# Designing an antibody Fv against a phage YorD domain

The target is a YorD domain-containing protein from the Bacillus bacteriophage SP-beta, possibly just one domain of it. The site is made mostly of loops, with some strand and helix residues.

Target: MKWIYKYDGKFNYLPGEEIEIEEEADIPKGYTDVRPQDGLYNGKYNEEKRAWYESATQAYIDSLQPKPLPPSEIDLLKHQNADLLQQLAESEKRVEEQSKTISELIMLLNEKEVI

Starting Fv: VH: QVQLQQSDAELVKPGASVKISCKASGYTYTDPYMHWVKQKPEQGLEWIGYIRLSNGNTKYNEKFKGKATLTADKSSSTAYMQLNSLTSEDSAVYFCKMSSPGYWGQGTTLTVSS VL: DIVMTQSQKFMSTSLGNRVSVTCKASQNVDSVLAWFQQKPGQSPKTLIYSATFRHSGVPDRFTGSGSGTDFTLTINNVQSEDLAEYFCQQSDNDPQTFGGGTKLEIK

This is the structural model for those sequences.
Amino acid sequence: MKWIYKYDGKFNYLPGEEIEIEEEADIPKGYTDVRPQDGLYNGKYNEEKRAWYESATQAYIDSLQPKPLPPSEIDLLKHQNADLLQQLAESEKRVEEQSKTISELIMLLNEKEVI
Amino acid sequence: QVQLQQSDAELVKPGASVKISCKASGYTYTDPYMHWVKQKPEQGLEWIGYIRLSNGNTKYNEKFKGKATLTADKSSSTAYMQLNSLTSEDSAVYFCKMSSPGYWGQGTTLTVSS
Amino acid sequence: DIVMTQSQKFMSTSLGNRVSVTCKASQNVDSVLAWFQQKPGQSPKTLIYSATFRHSGVPDRFTGSGSGTDFTLTINNVQSEDLAEYFCQQSDNDPQTFGGGTKLEIK
């Protein structure tokens, strides 16, 4: 058994139309036993060369590049994370200073209330 | 945005099995094959096989028949590779790779240790 | 199995130079050859497919050439971010096979 690959009247690859036939069976018109290579964006089949080629332009291929997150969204998230970490550090510092102040006040009150 | 997200690293004992996943997102207009590739630091890259996500059709490197089993869930666009009867020779980084566009997953490190 | 040979395992160059990474197939693979870039600690990234076509987003300073059994990846105006290992792969015949890789160092 072997897989054969379909193309239309303009030789464009028709993905998902593959069929499996016996190894020795005749290949129907519009099919080839040459597997389209990986990477093709708009594959076309050349019957004389028995080869697939890329018919997409580089400009078209580049237009399919996934968009990165907008810089402002990434910058905002980074800023928010930095702000939160700074707020946590400042809160921890305030708690430490408050604890120190309370301890100092307790010590002072004890000294003045001896009697 | 096209992404292939693989499951986390695995640390397993010899003789166990592991199933690595590869979820594809953000692609349109293609009916991709998902390839699996093994990489060991000093031994380069080896092709394991592929699976067509839409219909489950597979092809394997003979070297990996019996070791690897490829499956797919087309509703979630996720491919899976199960590795059986693990030995230290199976310790490697495993990648999924989409056929078109030719994006790679981040890799899943498998460590088989007694 | 088709053996893909990258005869130079290591190459060293300077910024701005032009380098060529070669790949030879043990038998004819037509133009069904891809080039990948792998930076340390990262997954491979597709540079070239069908021997000569650039993958989406790949700078035009990367060019592929050759057909049949002899293939070349040329990197013009080498940049510091090109520090990586480069692999060829044929997918004309199963099993698909990779070259052994060429590590490019930037002086």

Structures and binding effects here are computed, not measured, and may be mistaken. H: and L: mark the binder's heavy and light chains, each numbered sequentially; target residues have no prefix. Each round alters the template, the best design so far, and is compared with it.

## CDR-H1, CDR-H2 and the light-chain surface

Round 1. The starting Fv has no reliable placement on the target, so its contacts are unknown. What do H:Asn57Thr in CDR-H2 and L:Phe53Leu in CDR-L2 do to target engagement?

Prediction: Probably weaker engagement. The placement remains uncertain, leaving no contacts to explain why. The template stays.

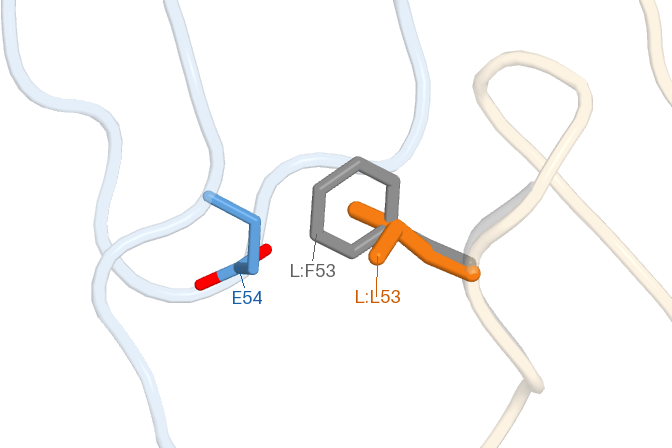
L:Phe53Leu near target Glu54, with the old side chain gray, the new one orange and the target blue. These views use one predicted model apiece and draw its polar contacts as dashes; a bond that most other predictions lack is treated as absent in the text.

Round 2. Again with no contacts to go on, is the variant with H:Tyr33Phe in CDR-H1 and L:Val32Ile in CDR-L1 a stronger binder?

Prediction: Yes, much stronger, and it becomes the template. A defined pose appears, with H:Phe33 against Arg35 and L:Ile32 against Gln37. Both changes add hydrophobic character, which may suit the aliphatic stems of these polar residues, though neither is tested alone.

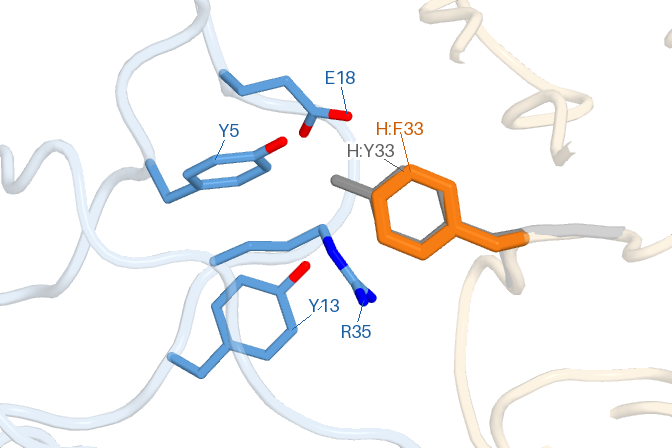
H:Tyr33Phe with target Tyr5, Tyr13, Glu18 and Arg35.

Round 3. H:Tyr29 in CDR-H1 makes no lasting contact, while framework residue L:Tyr49 lies against Gly39 and Tyr41 and hydrogen-bonds to Glu54. Do H:Tyr29Gln and L:Tyr49Lys cost affinity?

Prediction: Yes, a great deal, and both are dropped. The pose becomes uncertain. Lysine may be a poor substitute for a flat ring, but H:Tyr29 could also support its own loop.

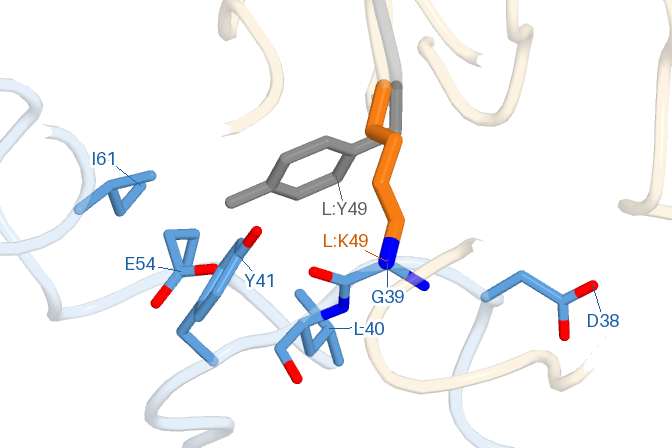
L:Tyr49Lys with target Gly39, Tyr41 and Glu54.

Round 4. H:Asn55 in CDR-H2 hydrogen-bonds to Glu18 and the Gly16 backbone; L:Ser50 in CDR-L2 grazes Gln37, Asp38 and Leu40. Is binding lost with H:Asn55Ile and L:Ser50Leu?

Prediction: Yes, it declines sharply, so the template stands. No dependable pose remains. Isoleucine's side chain cannot hydrogen-bond, and leucine may crowd the target loop; either could be responsible.

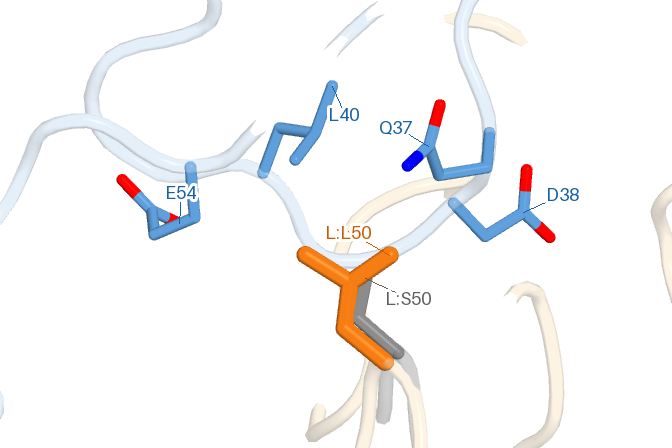
L:Ser50Leu with target Gln37, Asp38 and Leu40.

## CDR-L2, CDR-L3 and CDR-H3

Round 5. L:Ser56 in CDR-L2 hydrogen-bonds to Tyr41 through its own backbone, and also to the backbones of Ile61 and Gln65. What affinity change is expected for L:Ser56His?

Prediction: An increase, making this the template. Histidine keeps the backbone bond, adds another hydrogen bond to Tyr41, and rests against Tyr41 and Ile61. A ring that both packs and bonds seems to outweigh the lost serine bonds and a lost contact between H:Arg52 and Glu18.

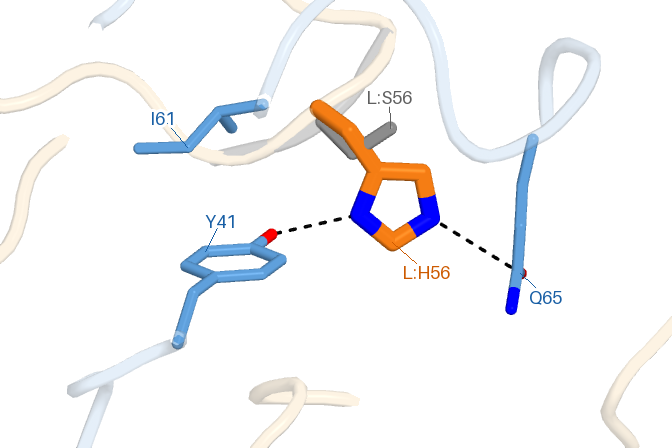
L:Ser56His with target Tyr41, Ile61 and Gln65.

Round 6. L:His56 engages Tyr41 and Ile61, while L:Ser91 in CDR-L3 only brushes Arg35. Would L:His56Ser with L:Ser91Gly compromise the binder's hold?

Prediction: Yes, probably severely; neither is kept. L:Gly91 gains a backbone hydrogen bond to Arg35 and L:Ser56 bonds to the Ile61 backbone, but the ring's packing disappears. H:Asn57 also loses contacts with Tyr5 and Glu18, so the cost may be spread across the interface.

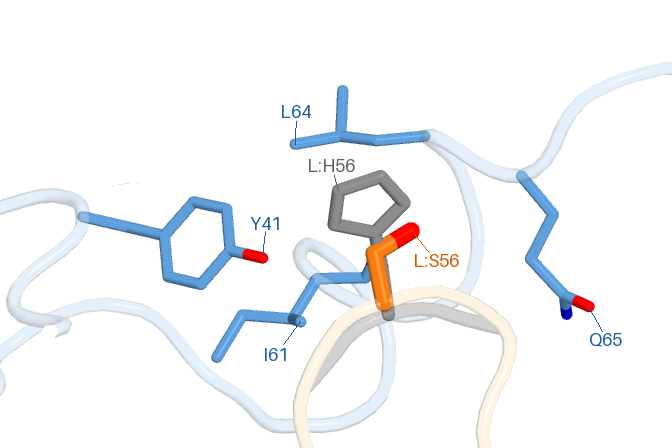
L:His56Ser with target Tyr41, Ile61, Leu64 and Gln65.

Round 7. H:Lys97 in CDR-H3 forms a salt bridge with Asp38. L:Arg54 in CDR-L2 forms one with Asp62, besides packing and backbone bonding to Gln58. How do H:Lys97Gln and L:Arg54Ile affect engagement?

Prediction: Probably far weaker engagement, and the template is unchanged. The Fv can no longer be placed reliably, plausibly because two aspartates lose their positive partners at once.

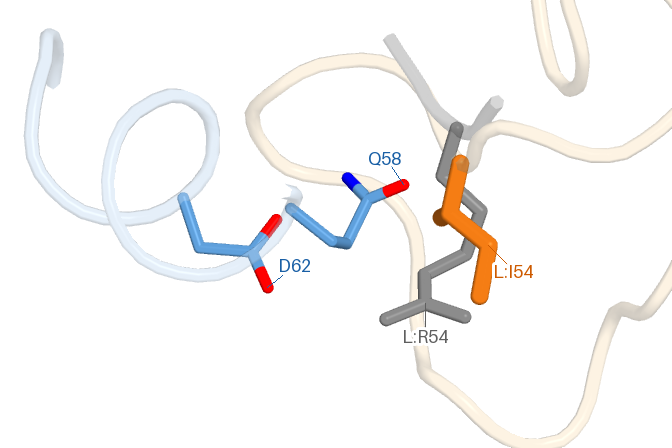
L:Arg54Ile with target Gln58 and Asp62.

Round 8. H:Ser99 in CDR-H3 sits against Asp38 and shares a backbone-to-backbone hydrogen bond with Gly39; L:His56 holds Tyr41 and Ile61. Do H:Ser99Ile and L:His56Ser make a stronger binder?

Prediction: No, a much weaker one, which is set aside. The pose shifts. H:Ile99 touches Asp38 and Gly39 without the backbone bond, L:Ser56 loses the packing on Tyr41, and H:Ser100 loses its bonds to Gly39 and Leu40. Bulk may push the loops apart, though removing histidine probably contributes.

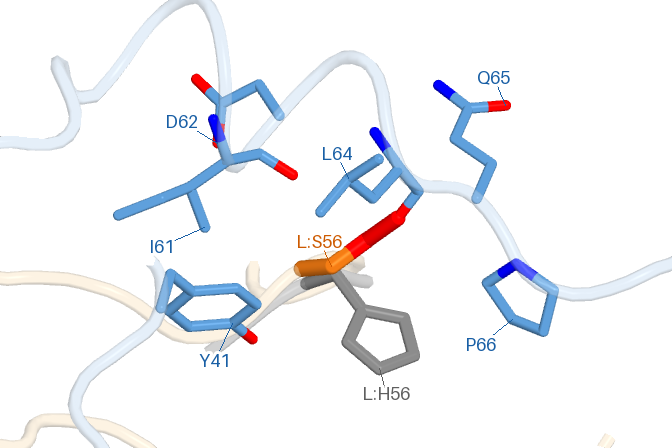
L:His56Ser with target Tyr41, Ile61 and Pro66.

## The heavy-chain loops and the surroundings of CDR-L2

Round 9. H:Arg52 in CDR-H2 forms a salt bridge with Glu18, hydrogen-bonds to Tyr13 and lies over Pro15 and Gly16. L:Tyr49 contacts Gly39, Tyr41 and Glu54. Does the variant with H:Arg52Tyr and L:Tyr49Arg lose affinity?

Prediction: Yes, heavily, and it is discarded. Its pose is unresolved. Tyrosine cannot supply the charge that Glu18 pairs with, and arginine may fit poorly in the ring's place.

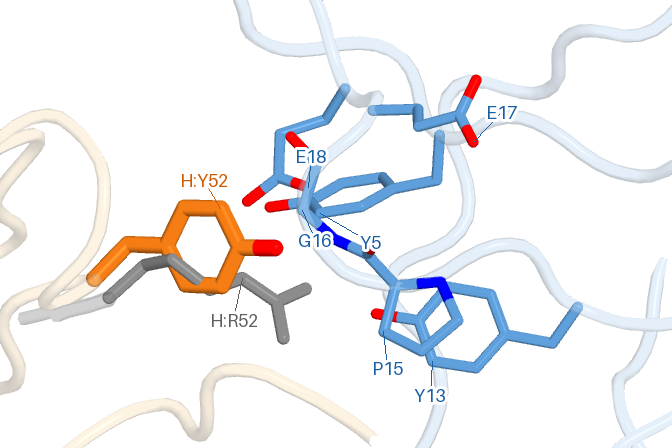
H:Arg52Tyr with target Tyr13, Pro15, Gly16 and Glu18.

Round 10. H:Ser99 lies close against Asp38 and the Gly39 backbone. Is binding lost with H:Ser99Tyr alone?

Prediction: Yes, it falls steeply, and serine stays. Tyrosine still touches Asp38, but the pose moves and the backbone bond to Gly39 goes, along with the H:Lys97 salt bridge and H:His35 packing at Asp38. With round 8, this suggests there is room only for a small side chain.

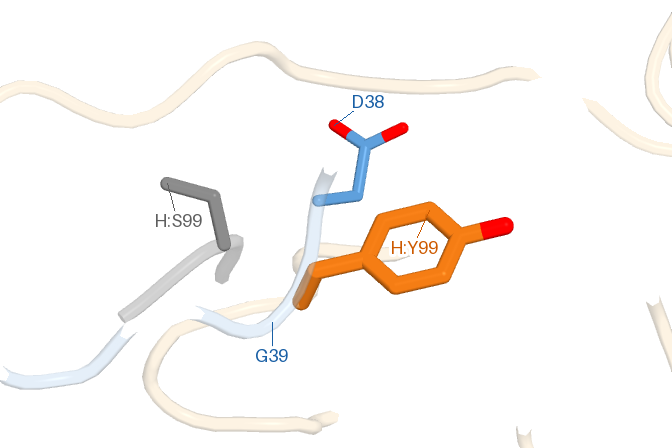
H:Ser99Tyr with target Asp38 and Gly39.

Round 11. H:Tyr103 in CDR-H3 has no persistent target contact. What affinity change is expected for H:Tyr103His?

Prediction: None to speak of, so the template is retained. Histidine makes no lasting contact either, which probably explains the indifference.

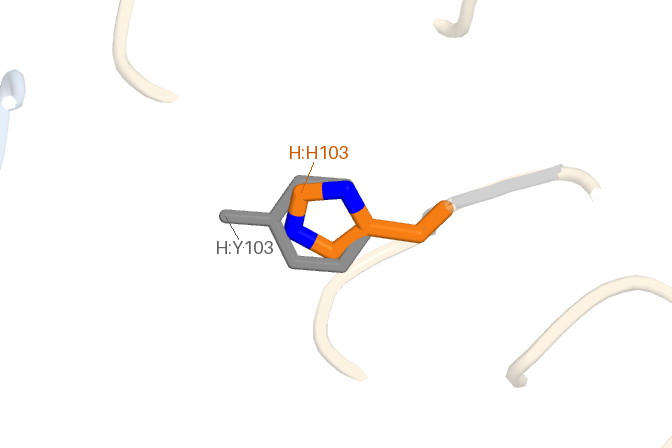
H:Tyr103His, with no target residue near enough to draw.

Round 12. L:Arg54 contacts Gln58 and pairs with Asp62. Would L:Arg54Gln loosen the binder's hold?

Prediction: Yes, it likely would, and arginine stays. Glutamine hydrogen-bonds to Lys67 instead, the pose shifts, and the salt bridge from L:Asp94 to Arg35 breaks. A neutral side chain apparently cannot replace the charge pairing with Asp62.

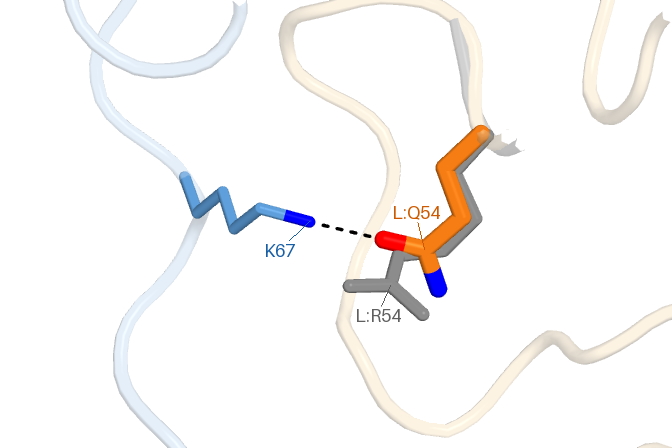
L:Arg54Gln with target Lys67.

Round 13. H:Pro32 in CDR-H1 has no regular contact with the target, whereas L:His56 meets Tyr41 and Ile61. What do H:Pro32Gly and L:His56Ser mean for engagement?

Prediction: Probably much weaker engagement; neither carries forward. No clear pose emerges. Beyond the loss of the histidine contacts, glycine may make the loop that presents H:Phe33 too flexible.

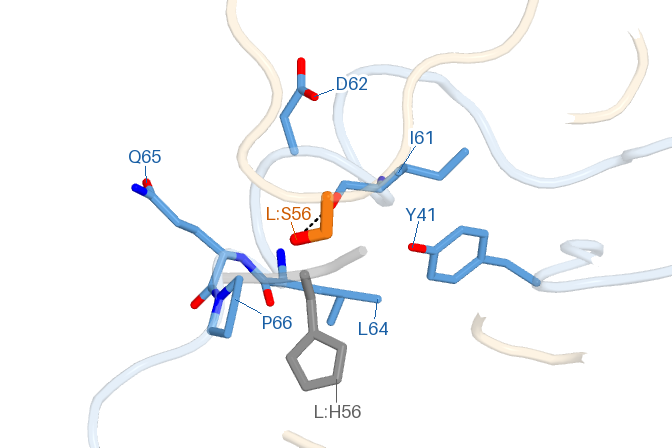
L:His56Ser with target Tyr41, Ile61 and Leu64.

Round 14. L:Tyr49 lies against Gly39, Tyr41 and Glu54, and L:His55 in CDR-L2 lightly touches Tyr41 and Ile61. Is the variant with L:Tyr49Met and L:His55Asp a stronger binder?

Prediction: No, it is far weaker, and the template remains. Its placement is uncertain. A third replacement for L:Tyr49 suggests that the ring matters, but each has had a partner change, here a negative charge beside hydrophobic residues.

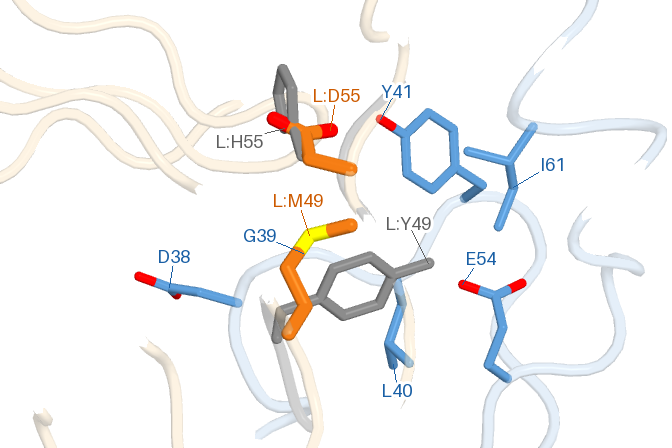
L:Tyr49Met and L:His55Asp with target Gly39, Tyr41, Glu54 and Ile61.

## CDR-H2 and its neighboring loops

Round 15. H:Asn55 hydrogen-bonds to Glu18 and the Gly16 backbone. Does H:Asn55Gln lose affinity for the target?

Prediction: Yes, a large amount, so asparagine stays. Glutamine bonds to the Glu18 backbone instead, and H:Asn57 loses its hydrogen bonds to Trp3, Tyr5 and Glu18. One extra methylene seems enough to upset this network.

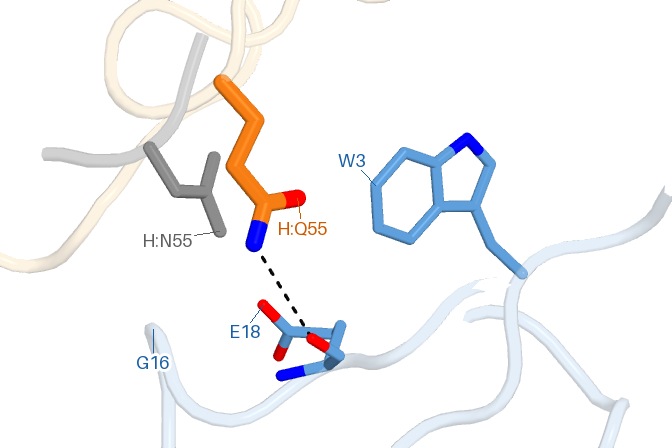
H:Asn55Gln with target Trp3, Gly16 and Glu18.

Round 16. H:Tyr50 in CDR-H2 packs against Arg35 and hydrogen-bonds to it. H:Ser100 in CDR-H3 touches Gly39 and bonds to the Gly39 and Leu40 backbones. Is binding lost with H:Tyr50Phe and H:Ser100Ile?

Prediction: No, it is gained, and this becomes the template. H:Phe50 still rests on Arg35, while H:Ile100 covers Gly39, Leu40 and Tyr41. L:Tyr49 gives up Tyr41 and its Glu54 bond but reaches Asp38. Broader nonpolar packing may repay the lost hydrogen bonds, although the two changes cannot be separated.

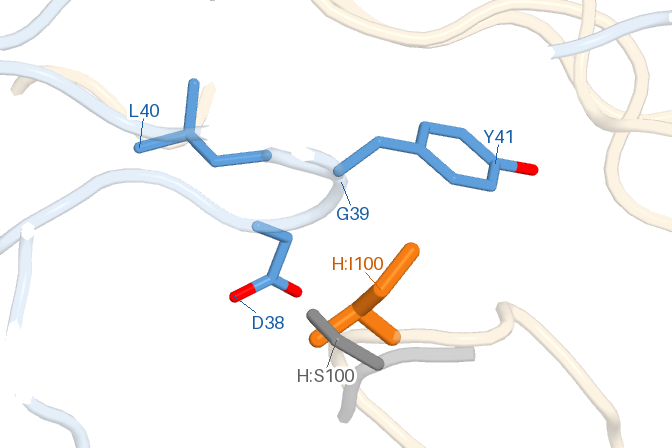
H:Ser100Ile with target Asp38, Gly39, Leu40 and Tyr41.

Round 17. H:Phe33 rests on Arg35, and L:Ile32 on Gln37. What affinity change is expected for H:Phe33Ile with L:Ile32Thr?

Prediction: A large decrease; both are rejected. The pose loses definition. Arg35 may prefer an aromatic face, and the smaller, polar threonine may cover Gln37 less well.

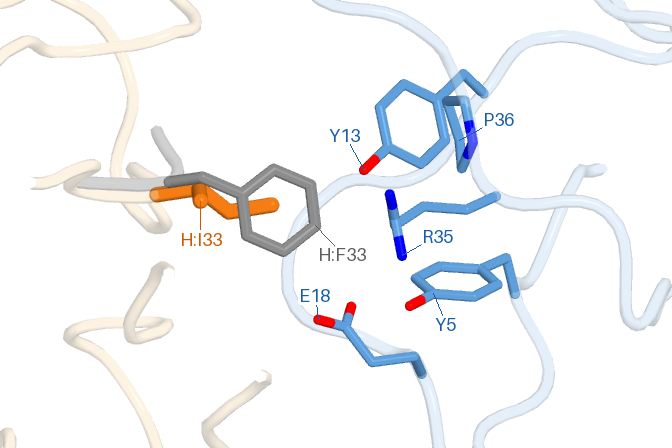
H:Phe33Ile with target Tyr5, Tyr13, Glu18 and Arg35.

Round 18. H:Asn57 hydrogen-bonds to Trp3, Tyr5 and Glu18, and packs against Trp3 and Glu18. Would H:Asn57Tyr compromise the hold?

Prediction: Yes, probably badly, and the template stays. No trustworthy pose is found. A bulky ring likely cannot reproduce the compact amide's bonds.

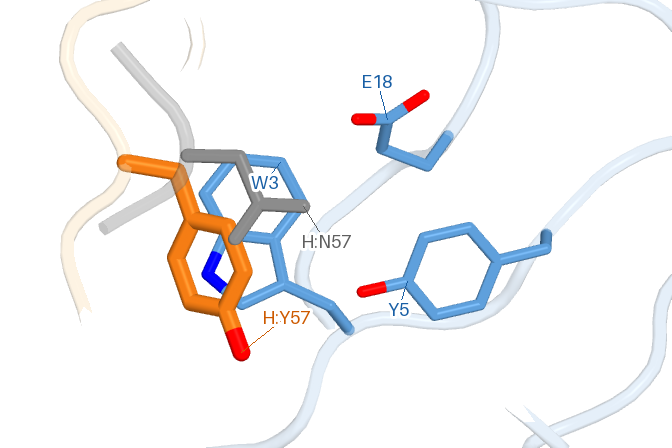
H:Asn57Tyr with target Trp3, Tyr5 and Glu18.

## The whole interface

The best design comes from round 16 and carries H:Tyr33Phe, H:Tyr50Phe, H:Ser100Ile, L:Val32Ile and L:Ser56His. It has a well-defined modelled interface and is predicted to bind far better than the start.

Final Fv: VH: QVQLQQSDAELVKPGASVKISCKASGYTYTDPFMHWVKQKPEQGLEWIGFIRLSNGNTKYNEKFKGKATLTADKSSSTAYMQLNSLTSEDSAVYFCKMSIPGYWGQGTTLTVSS VL: DIVMTQSQKFMSTSLGNRVSVTCKASQNVDSILAWFQQKPGQSPKTLIYSATFRHHGVPDRFTGSGSGTDFTLTINNVQSEDLAEYFCQQSDNDPQTFGGGTKLEIK

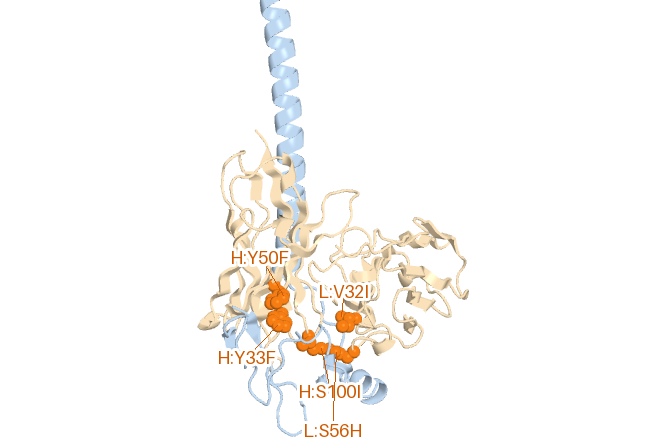
The final complex, with the target pale blue, the binder pale orange and side chains that differ from the start as orange spheres.

Along the target loop from Arg35 to Tyr41, the predictions favor hydrophobic packing: phenylalanines at H:33 and H:50 against Arg35, and isoleucines at L:32 and H:100. These arrive in pairs, so their individual value is uncertain. Between them, H:99 needs to stay small, preserving the backbone bond to Gly39. Nearby, the predictions favor histidine at L:56 against Tyr41 and Ile61 and, less certainly, tyrosine at L:49.

The favored design also meets acidic residues with positive charges: H:Arg52 at Glu18, H:Lys97 at Asp38 and L:Arg54 at Asp62, of which only the last is tested alone. Around Trp3, Tyr5, Gly16 and Glu18, short amides at H:55 and H:57 are preferred.

The predictions argue against removing those charges, lengthening either asparagine, crowding H:99 or returning L:56 to serine.